Student: Which surface of the target, a bacterial dihydroorotate dehydrogenase, does this minibinder cover?

Target: MSVIYKICTASEWHEAERSGAYRGSAVDRKDGFIHFSTAEQAAETASKWFAGQHDLVLVAIDGDALGARLKWEPSRGGALFPHLYGELLLQAVLRVDPLPLDTAGRHIFPQAMA

Starting binder: SKERILRRLDERFEEVLPPPEFIVLRSLVRRLAQGYITLEEAFEQLEEQDEEFREQAKQALREVEEELNQ

Predicted structure:
Amino acid sequence: MSVIYKICTASEWHEAERSGAYRGSAVDRKDGFIHFSTAEQAAETASKWFAGQHDLVLVAIDGDALGARLKWEPSRGGALFPHLYGELLLQAVLRVDPLPLDTAGRHIFPQAMA
Amino acid sequence: SKERILRRLDERFEEVLPPPEFIVLRSLVRRLAQGYITLEEAFEQLEEQDEEFREQAKQALREVEEELNQ
């Protein structure tokens, strides 16, 4: 099972839960695909794009459930990042955890990350 | 009954910024009600929570499963 992650606001995620699908952040919609991270990429993503932001969640997703619309494409630094060309259906969600800040302003990741 | 459970969940957790542990519970109740996880799988996802919250959350999840089976 290939586990990938989305970092987003708790408000965005609640709306996705109510509507039945996550359709991406403003950046995702502008780029035309939903940006995900691997477990190894998630901390850098948080520090680079979400620094100091509270009220975030970390959503664990079964990448194998997303099918051919999930593509692994080069991004900053040349590493492959998972991109979903379409909406995220909630049946692919494995777990949802809060992503709080520590006293130094860094996000605290759950121990359950694979 | 699933629709009633999901409607009550939405009403109970309409808060903009719920406490972090309730984000976890809200997700588990919804996924249990939608048939995406079993009760045992939901309990496994509570292991990082403090003992008092785990006991309350487990009881809430059992009640949801009982209502789903009616």
């Amino acid at each position: 099972m290939s586990v990938i992650y989305k970092i987003c606001t708790a408000s965005e995620w609640h709306e996705a839960e109510r509507s039945g699908a996550y359709r991406g952040s403003a950046v995702d919609r502008k780029d035309g695909f939903i940006h995900f991270s691997t477990a190894e990429q998630a901390a850098e993503t948080a520090s680079k794009w979400f620094a100091g932001q509270h009220d975030l969640v970390l959503v664990a997703i079964d990448g194998d459930a997303l099918g051919a619309r999930l593509k692994w494409e080069p991004s900053r630094g040349g590493a492959l990042f998972p991109h979903l060309y379409g909406e995220l259906l909630l049946q692919a969600v494995l777990r949802v955890d809060p992503l709080p800040l520590d006293t130094a302003g860094r996000h605290i990741f759950p121990q359950a990350m694979a | 009954s699933k629709e009633r459970i999901l409607r009550r969940l939405d009403e109970r957790f309409e808060e903009v910024l719920p406490p972090p542990e309730f984000i976890v519970l809200r997700s588990l109740v919804r996924r249990l009600a939608q048939g995406y996880i079993t009760l045992e799988e939901a309990f496994e996802q509570l292991e990082e929570q403090d003992e008092e919250f785990r006991e309350q959350a487990k009881q809430a999840l059992r009640e949801v499963e009982e209502e789903l089976n009616q």

Tutor: It covers a helix bearing the target's H14 and E17, and a neighbouring stretch from L90 to P98, with D55 and V57 alongside. The binder's second helix makes most of the contacts. Every structure and effect on binding here is computed, not measured. Each step is compared with the running best, initially the starting design.

Student: The first step is F13T. The binder's F13, in helix 1, only grazes the target's H14. Is binding increased, decreased or unchanged?

Tutor: About unchanged, by prediction. Threonine grazes H14 too, so the aromatic ring probably adds little to the interface. The starting design remains the running best.

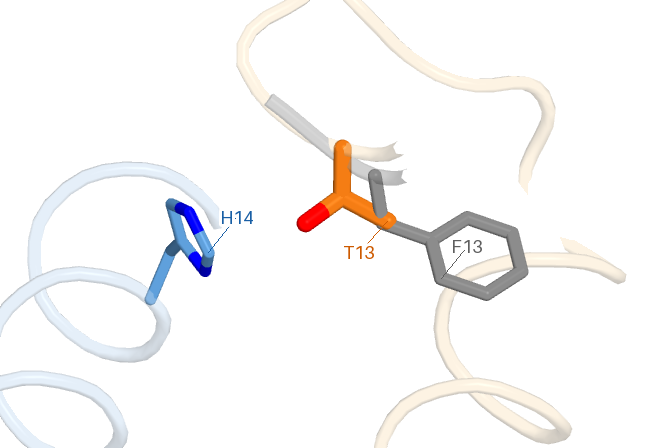
F13T beside the target's H14, with the old side chain gray, the new one orange and target residues blue. These views use one predicted model apiece and draw its polar contacts as dashes; the text counts only contacts that most of the models share.

Student: Q45, in helix 3, hydrogen-bonds to the backbone of the target's L94 and lies against R95. Should I expect Q45G to leave binding intact, or change it?

Tutor: Expect a large change for the worse, with no reliable pose. Glycine has no side chain to make either contact and may also loosen the helix. We keep Q45.

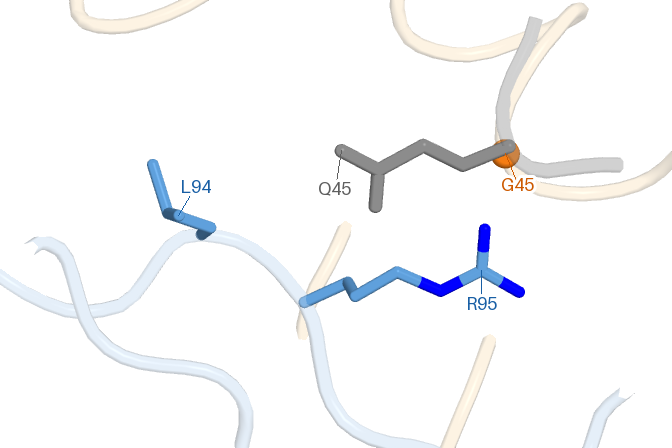
Q45G with the target's L94 and R95.

Student: P20, in helix 2, rests on the target's P98. Is P20K tolerated without loss of affinity?

Tutor: Yes, and predicted affinity even improves, making this the running best. Lysine touches both P98 and P100, perhaps because its long hydrocarbon stem suits proline rings. The pose also shifts: the binder's I23 reaches the target's A10, while L17 leaves the target's D55. The gain may therefore be spread across the interface.

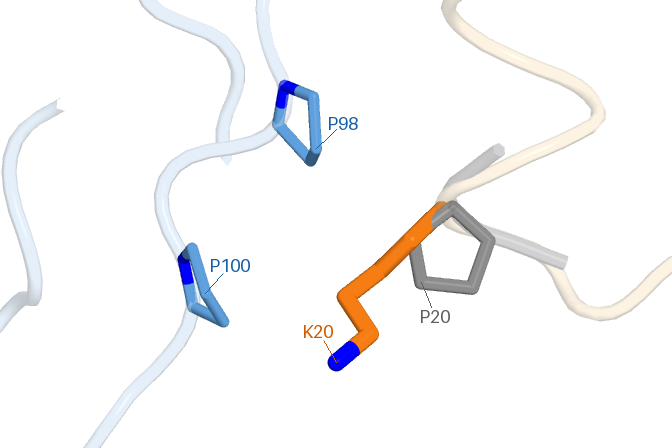
P20K with the target's P98 and P100.

Student: The loop residue E48 now forms a salt bridge with the target's R95 but sits near the like-charged D97. If I drop E48N from the panel, do I miss a better binder?

Tutor: Not on this background: predicted binding declines sharply, and the binder has no dependable placement. Asparagine removes the repulsion but also the salt bridge, which may matter more in this pose. E48 stays.

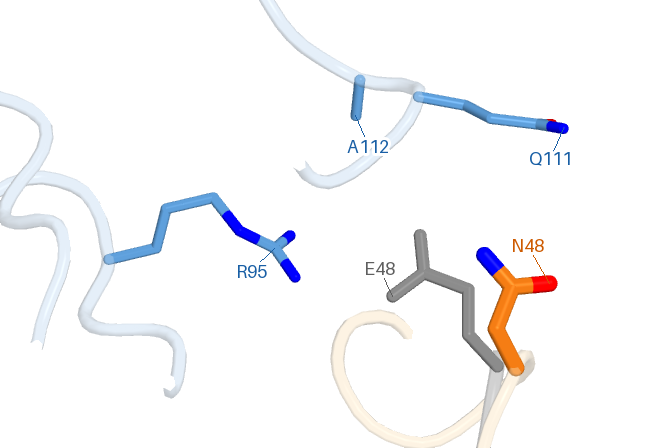
E48N with the target's R95, Q111 and A112.

Student: R31, in helix 2, lies on the target's V93 and hydrogen-bonds to the L94 backbone. Does R31L cost us anything?

Tutor: Yes, a great deal of predicted binding, and the pose becomes uncertain. Leucine is nonpolar like V93, but its side chain cannot donate a hydrogen bond. Reaching that backbone seems to be arginine's job, so R31 stays.

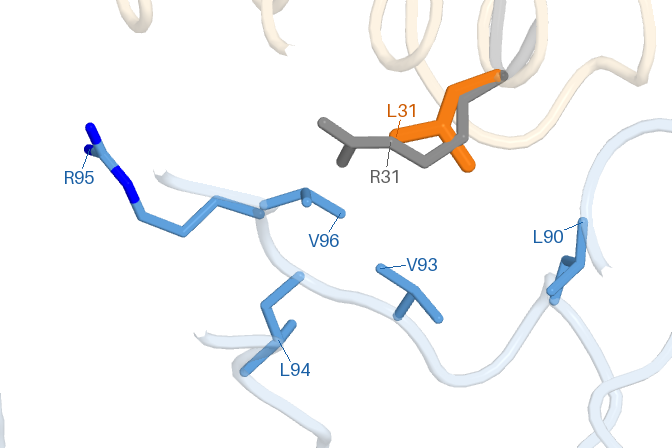
R31L laid onto the earlier pose, with the target's L90 and V93 through V96.

Student: Q49 sits in a loop with no lasting target contact. How would you classify the effect of Q49I?

Tutor: Predicted binding increases, and the running best becomes P20K+Q49I. Isoleucine settles on the target's P98, plausibly covering the ring with a well-matched nonpolar surface. The pose shifts again: the binder's I23 trades the target's V57 for W13 and H14, E14 meets the target's H14, and K20 leaves P100.

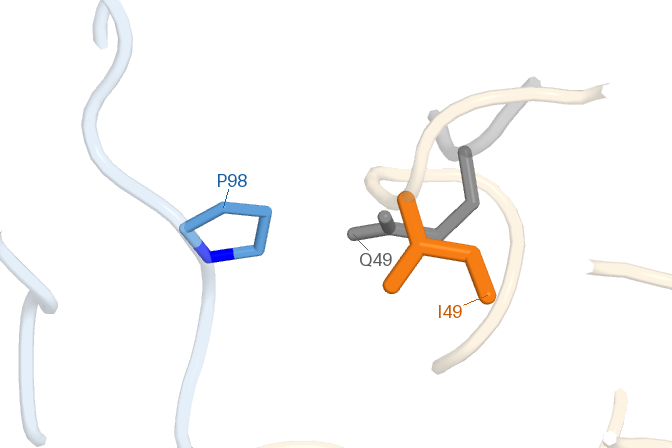
Q49I and the target's P98, with the old binder laid onto the new pose.

Student: Next is R26I+R30K, both in helix 2. R26 lies on the target's E17 and hydrogen-bonds to its backbone. R30 forms a salt bridge with E17, touches L90 and hydrogen-bonds to the L90 backbone. Does the pair leave binding intact?

Tutor: It changes predicted binding greatly for the worse, so neither edit is kept. I26 still touches E17 but loses the hydrogen bond. K30 keeps the salt bridge and bonds to the E17 backbone, but leaves L90. Losing polar reach around an acidic residue could be responsible, though this step cannot separate the two edits.

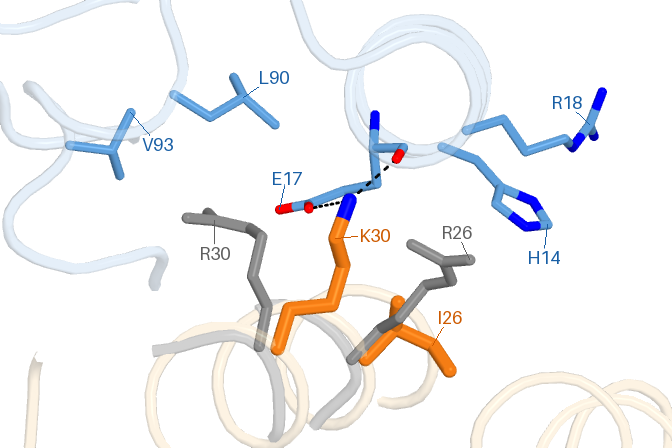
R26I+R30K with the target's H14, E17, R18, L90 and V93.

Student: D10, in helix 1, just brushes the target's H14. Is D10Q tolerated?

Tutor: No, predicted affinity falls steeply, and D10 stays. Glutamine makes no stable contact. The binder's E14 and F22 come off H14, while R26 swaps its bond to the E17 backbone for one to H14. The aspartate may help organise this corner, but its faint contact doesn't explain so large a loss.

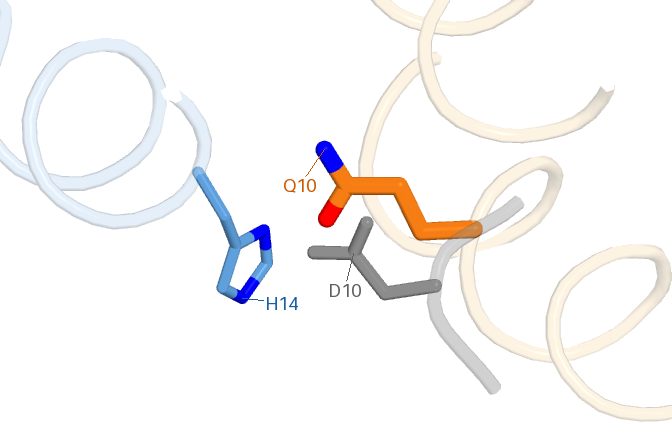
D10Q with the target's H14.

Student: R30 again, with its salt bridge to the target's E17 and its contacts with L90. Would dropping R30A from the panel mean missing a better binder?

Tutor: No, it is predicted to bind about the same, and the running best keeps R30. Alanine merely touches E17, but the pose adjusts: the binder's I23 returns to the target's V57, and R26 engages H14. These contacts may compensate. It also casts suspicion on R26I in the earlier pair, although lysine and alanine need not behave alike.

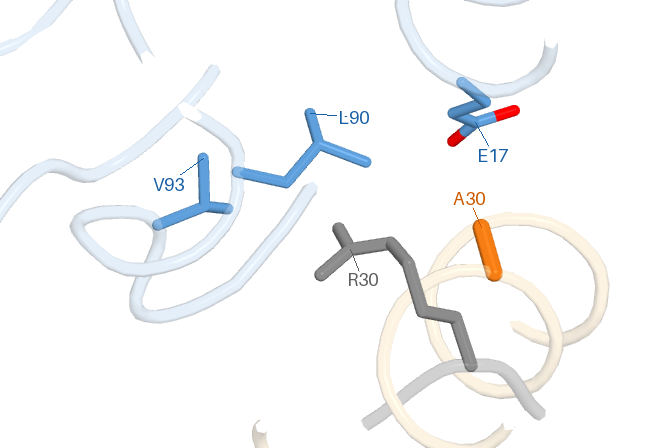
R30A with the target's E17, L90 and V93.

Student: S27, in helix 2, sits against the target's V96. Is there a cost to S27N?

Tutor: Yes, a large one in predicted binding, so serine stays. Asparagine still touches V96, and R26 and R31 gain polar contacts, but the binder's Y36 loses the target's Q91. I infer that a larger polar group fits poorly where the helix passes close to a valine.

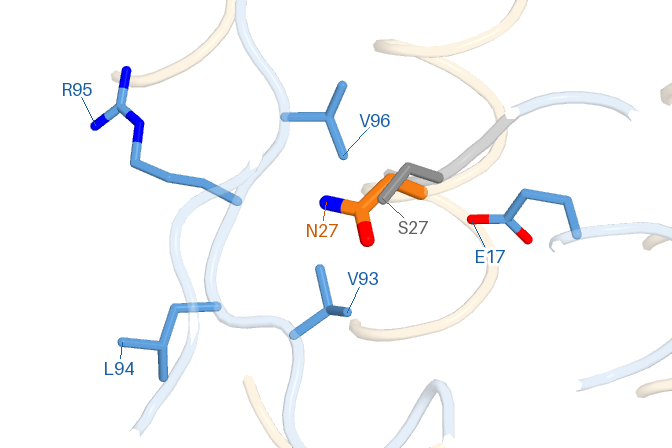
S27N with the target's E17 and V93 through V96.

Student: In the running best, Q45 lies against the target's R95. Does Q45H increase binding, decrease it or leave it unchanged?

Tutor: It decreases predicted binding greatly and is set aside. Histidine still touches R95. However, R26 exchanges its bond to the target's E17 backbone for a salt bridge, R30 loses its bond to the L90 backbone, and Y36 leaves Q91. A rigid ring may seat the binder differently from a flexible amide.

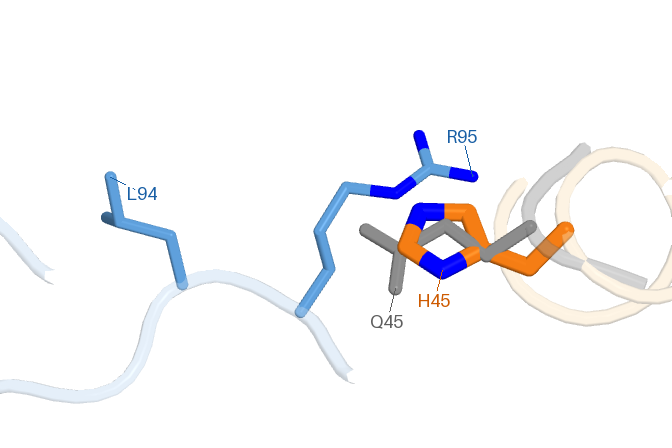
Q45H with the target's L94 and R95.

Student: V24, in helix 2, is in contact with the target's V96 and D97. Should I expect binding to stay intact with V24S?

Tutor: Expect it to get much worse, with no trustworthy pose. Serine is smaller and polar, so it probably leaves a gap in the nonpolar packing against the target's strand. We keep V24.

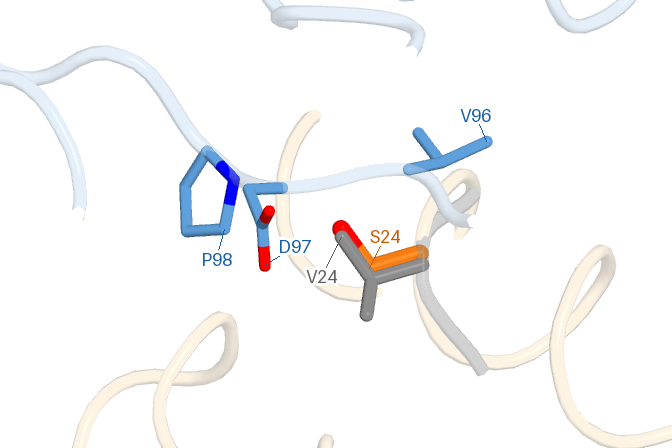
V24S laid onto the earlier pose, with the target's V96, D97 and P98.

Student: I49 rests on the target's P98. Is I49R tolerated?

Tutor: No, much of the predicted affinity is lost, and the placement becomes doubtful. The acidic D97 is nearby, but so is the positive R95. Isoleucine outperforms both glutamine and arginine, which suggests this position favors compact nonpolar contact. I49 stays.

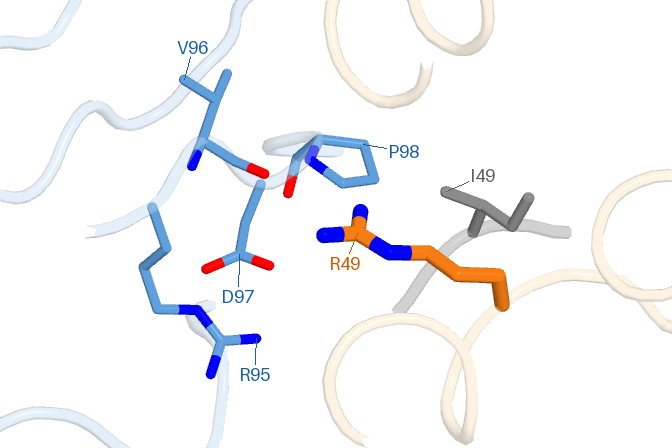
I49R laid onto the earlier pose, with the target's R95 through P98.

Student: Back to Q45, against the target's R95. Would I miss a better binder by dropping Q45R?

Tutor: No, predicted binding declines heavily, so Q45 remains. Arginine touches R95 but puts two positive charges together, and the same contacts with E17, L90 and Q91 disappear as with histidine. Repulsion may contribute, but it cannot explain glycine, and need not explain histidine. Glutamine's size and neutral, flexible amide seem to fit better than any of the three.

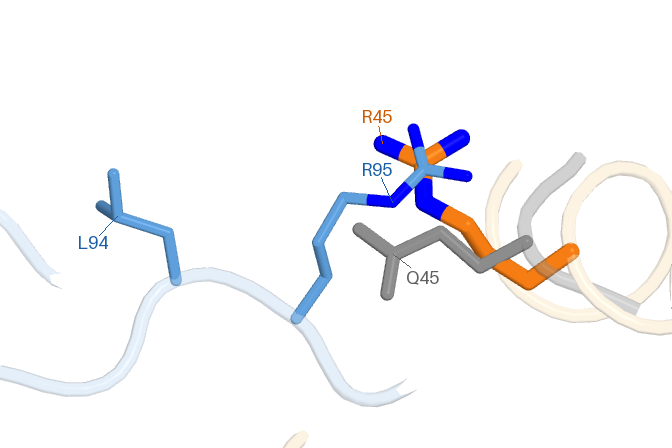
Q45R with the target's L94 and R95.

Student: With I49 present, E48 lies against the target's D97 and P110. Does E48N cost us anything on this background?

Tutor: No, it gains predicted binding, and the running best becomes P20K+E48N+Q49I. N48 hydrogen-bonds to D97, and the binder's E47 picks up a salt bridge with R95, although R26 loses its bond to the E17 backbone. Earlier, this edit removed a salt bridge. Here E48 has none to lose, so replacing an acid beside an acid with a hydrogen-bond donor probably pays off.

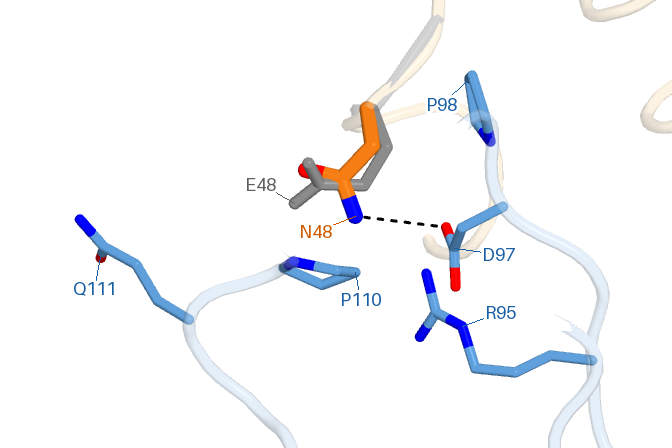
E48N with the target's R95, D97, P98, P110 and Q111.

Student: Now E11R+K20P. E11, in helix 1, has no regular target contact. K20 touches the target's D55, L56, V57 and P98, with a salt bridge to D55. How would you classify the pair?

Tutor: Predicted binding increases, and both edits are carried forward. R11 has no regular contact either, and P20 touches only D55 and P98, so the contacts don't explain the gain. Proline may steady the start of helix 2, yet lysine is favored in the earlier pose, so any benefit would depend on context. Neither edit can take the credit alone.

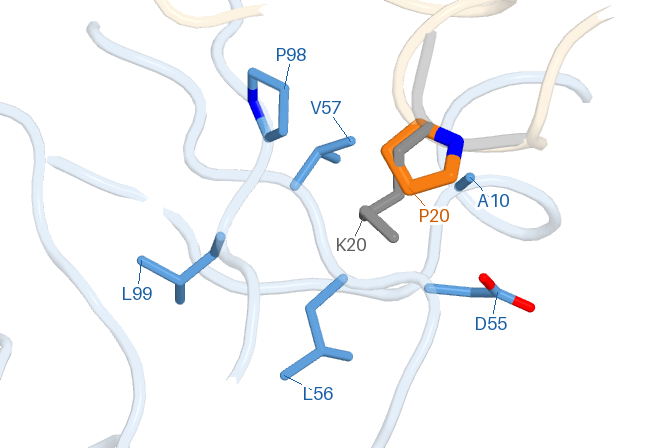
K20P with the target's A10, D55, L56, V57, P98 and L99.

Student: Which design is best overall?

Tutor: That one, E11R+E48N+Q49I relative to the start, with proline restored at position 20. It is predicted to bind far better than the starting design, and its modelled interface is confident.

Final binder: SKERILRRLDRRFEEVLPPPEFIVLRSLVRRLAQGYITLEEAFEQLENIDEEFREQAKQALREVEEELNQ

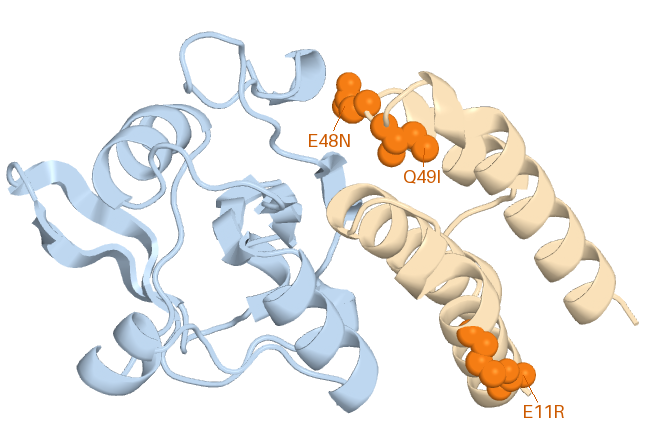
The final complex, with the target pale blue, the binder pale orange and side chains that differ from the start as orange spheres.

Student: So what does this target want from a binder?

Tutor: The predictions favor nonpolar contact along the target's V96 to P98, supplied by the binder's V24 and I49, with a small S27 beside V96. They favor polar partners nearby: R31 for the L94 backbone, Q45 against R95 and, once I49 is present, N48 for D97 with E47 pairing with R95. On the target's helix, the binder's I23 covers A10, W13 and H14, while R26 pairs with E17. D10 is worth keeping for unclear reasons, whereas positions 13 and 30 accept the smaller residues tried singly.

They disfavor serine at 24, asparagine at 27, leucine at 31, arginine at 49, the pair R26I+R30K, and glycine, histidine or arginine at 45. At position 48, the favored side chain depends on the pose, so an edit needs judging again when its neighbours change.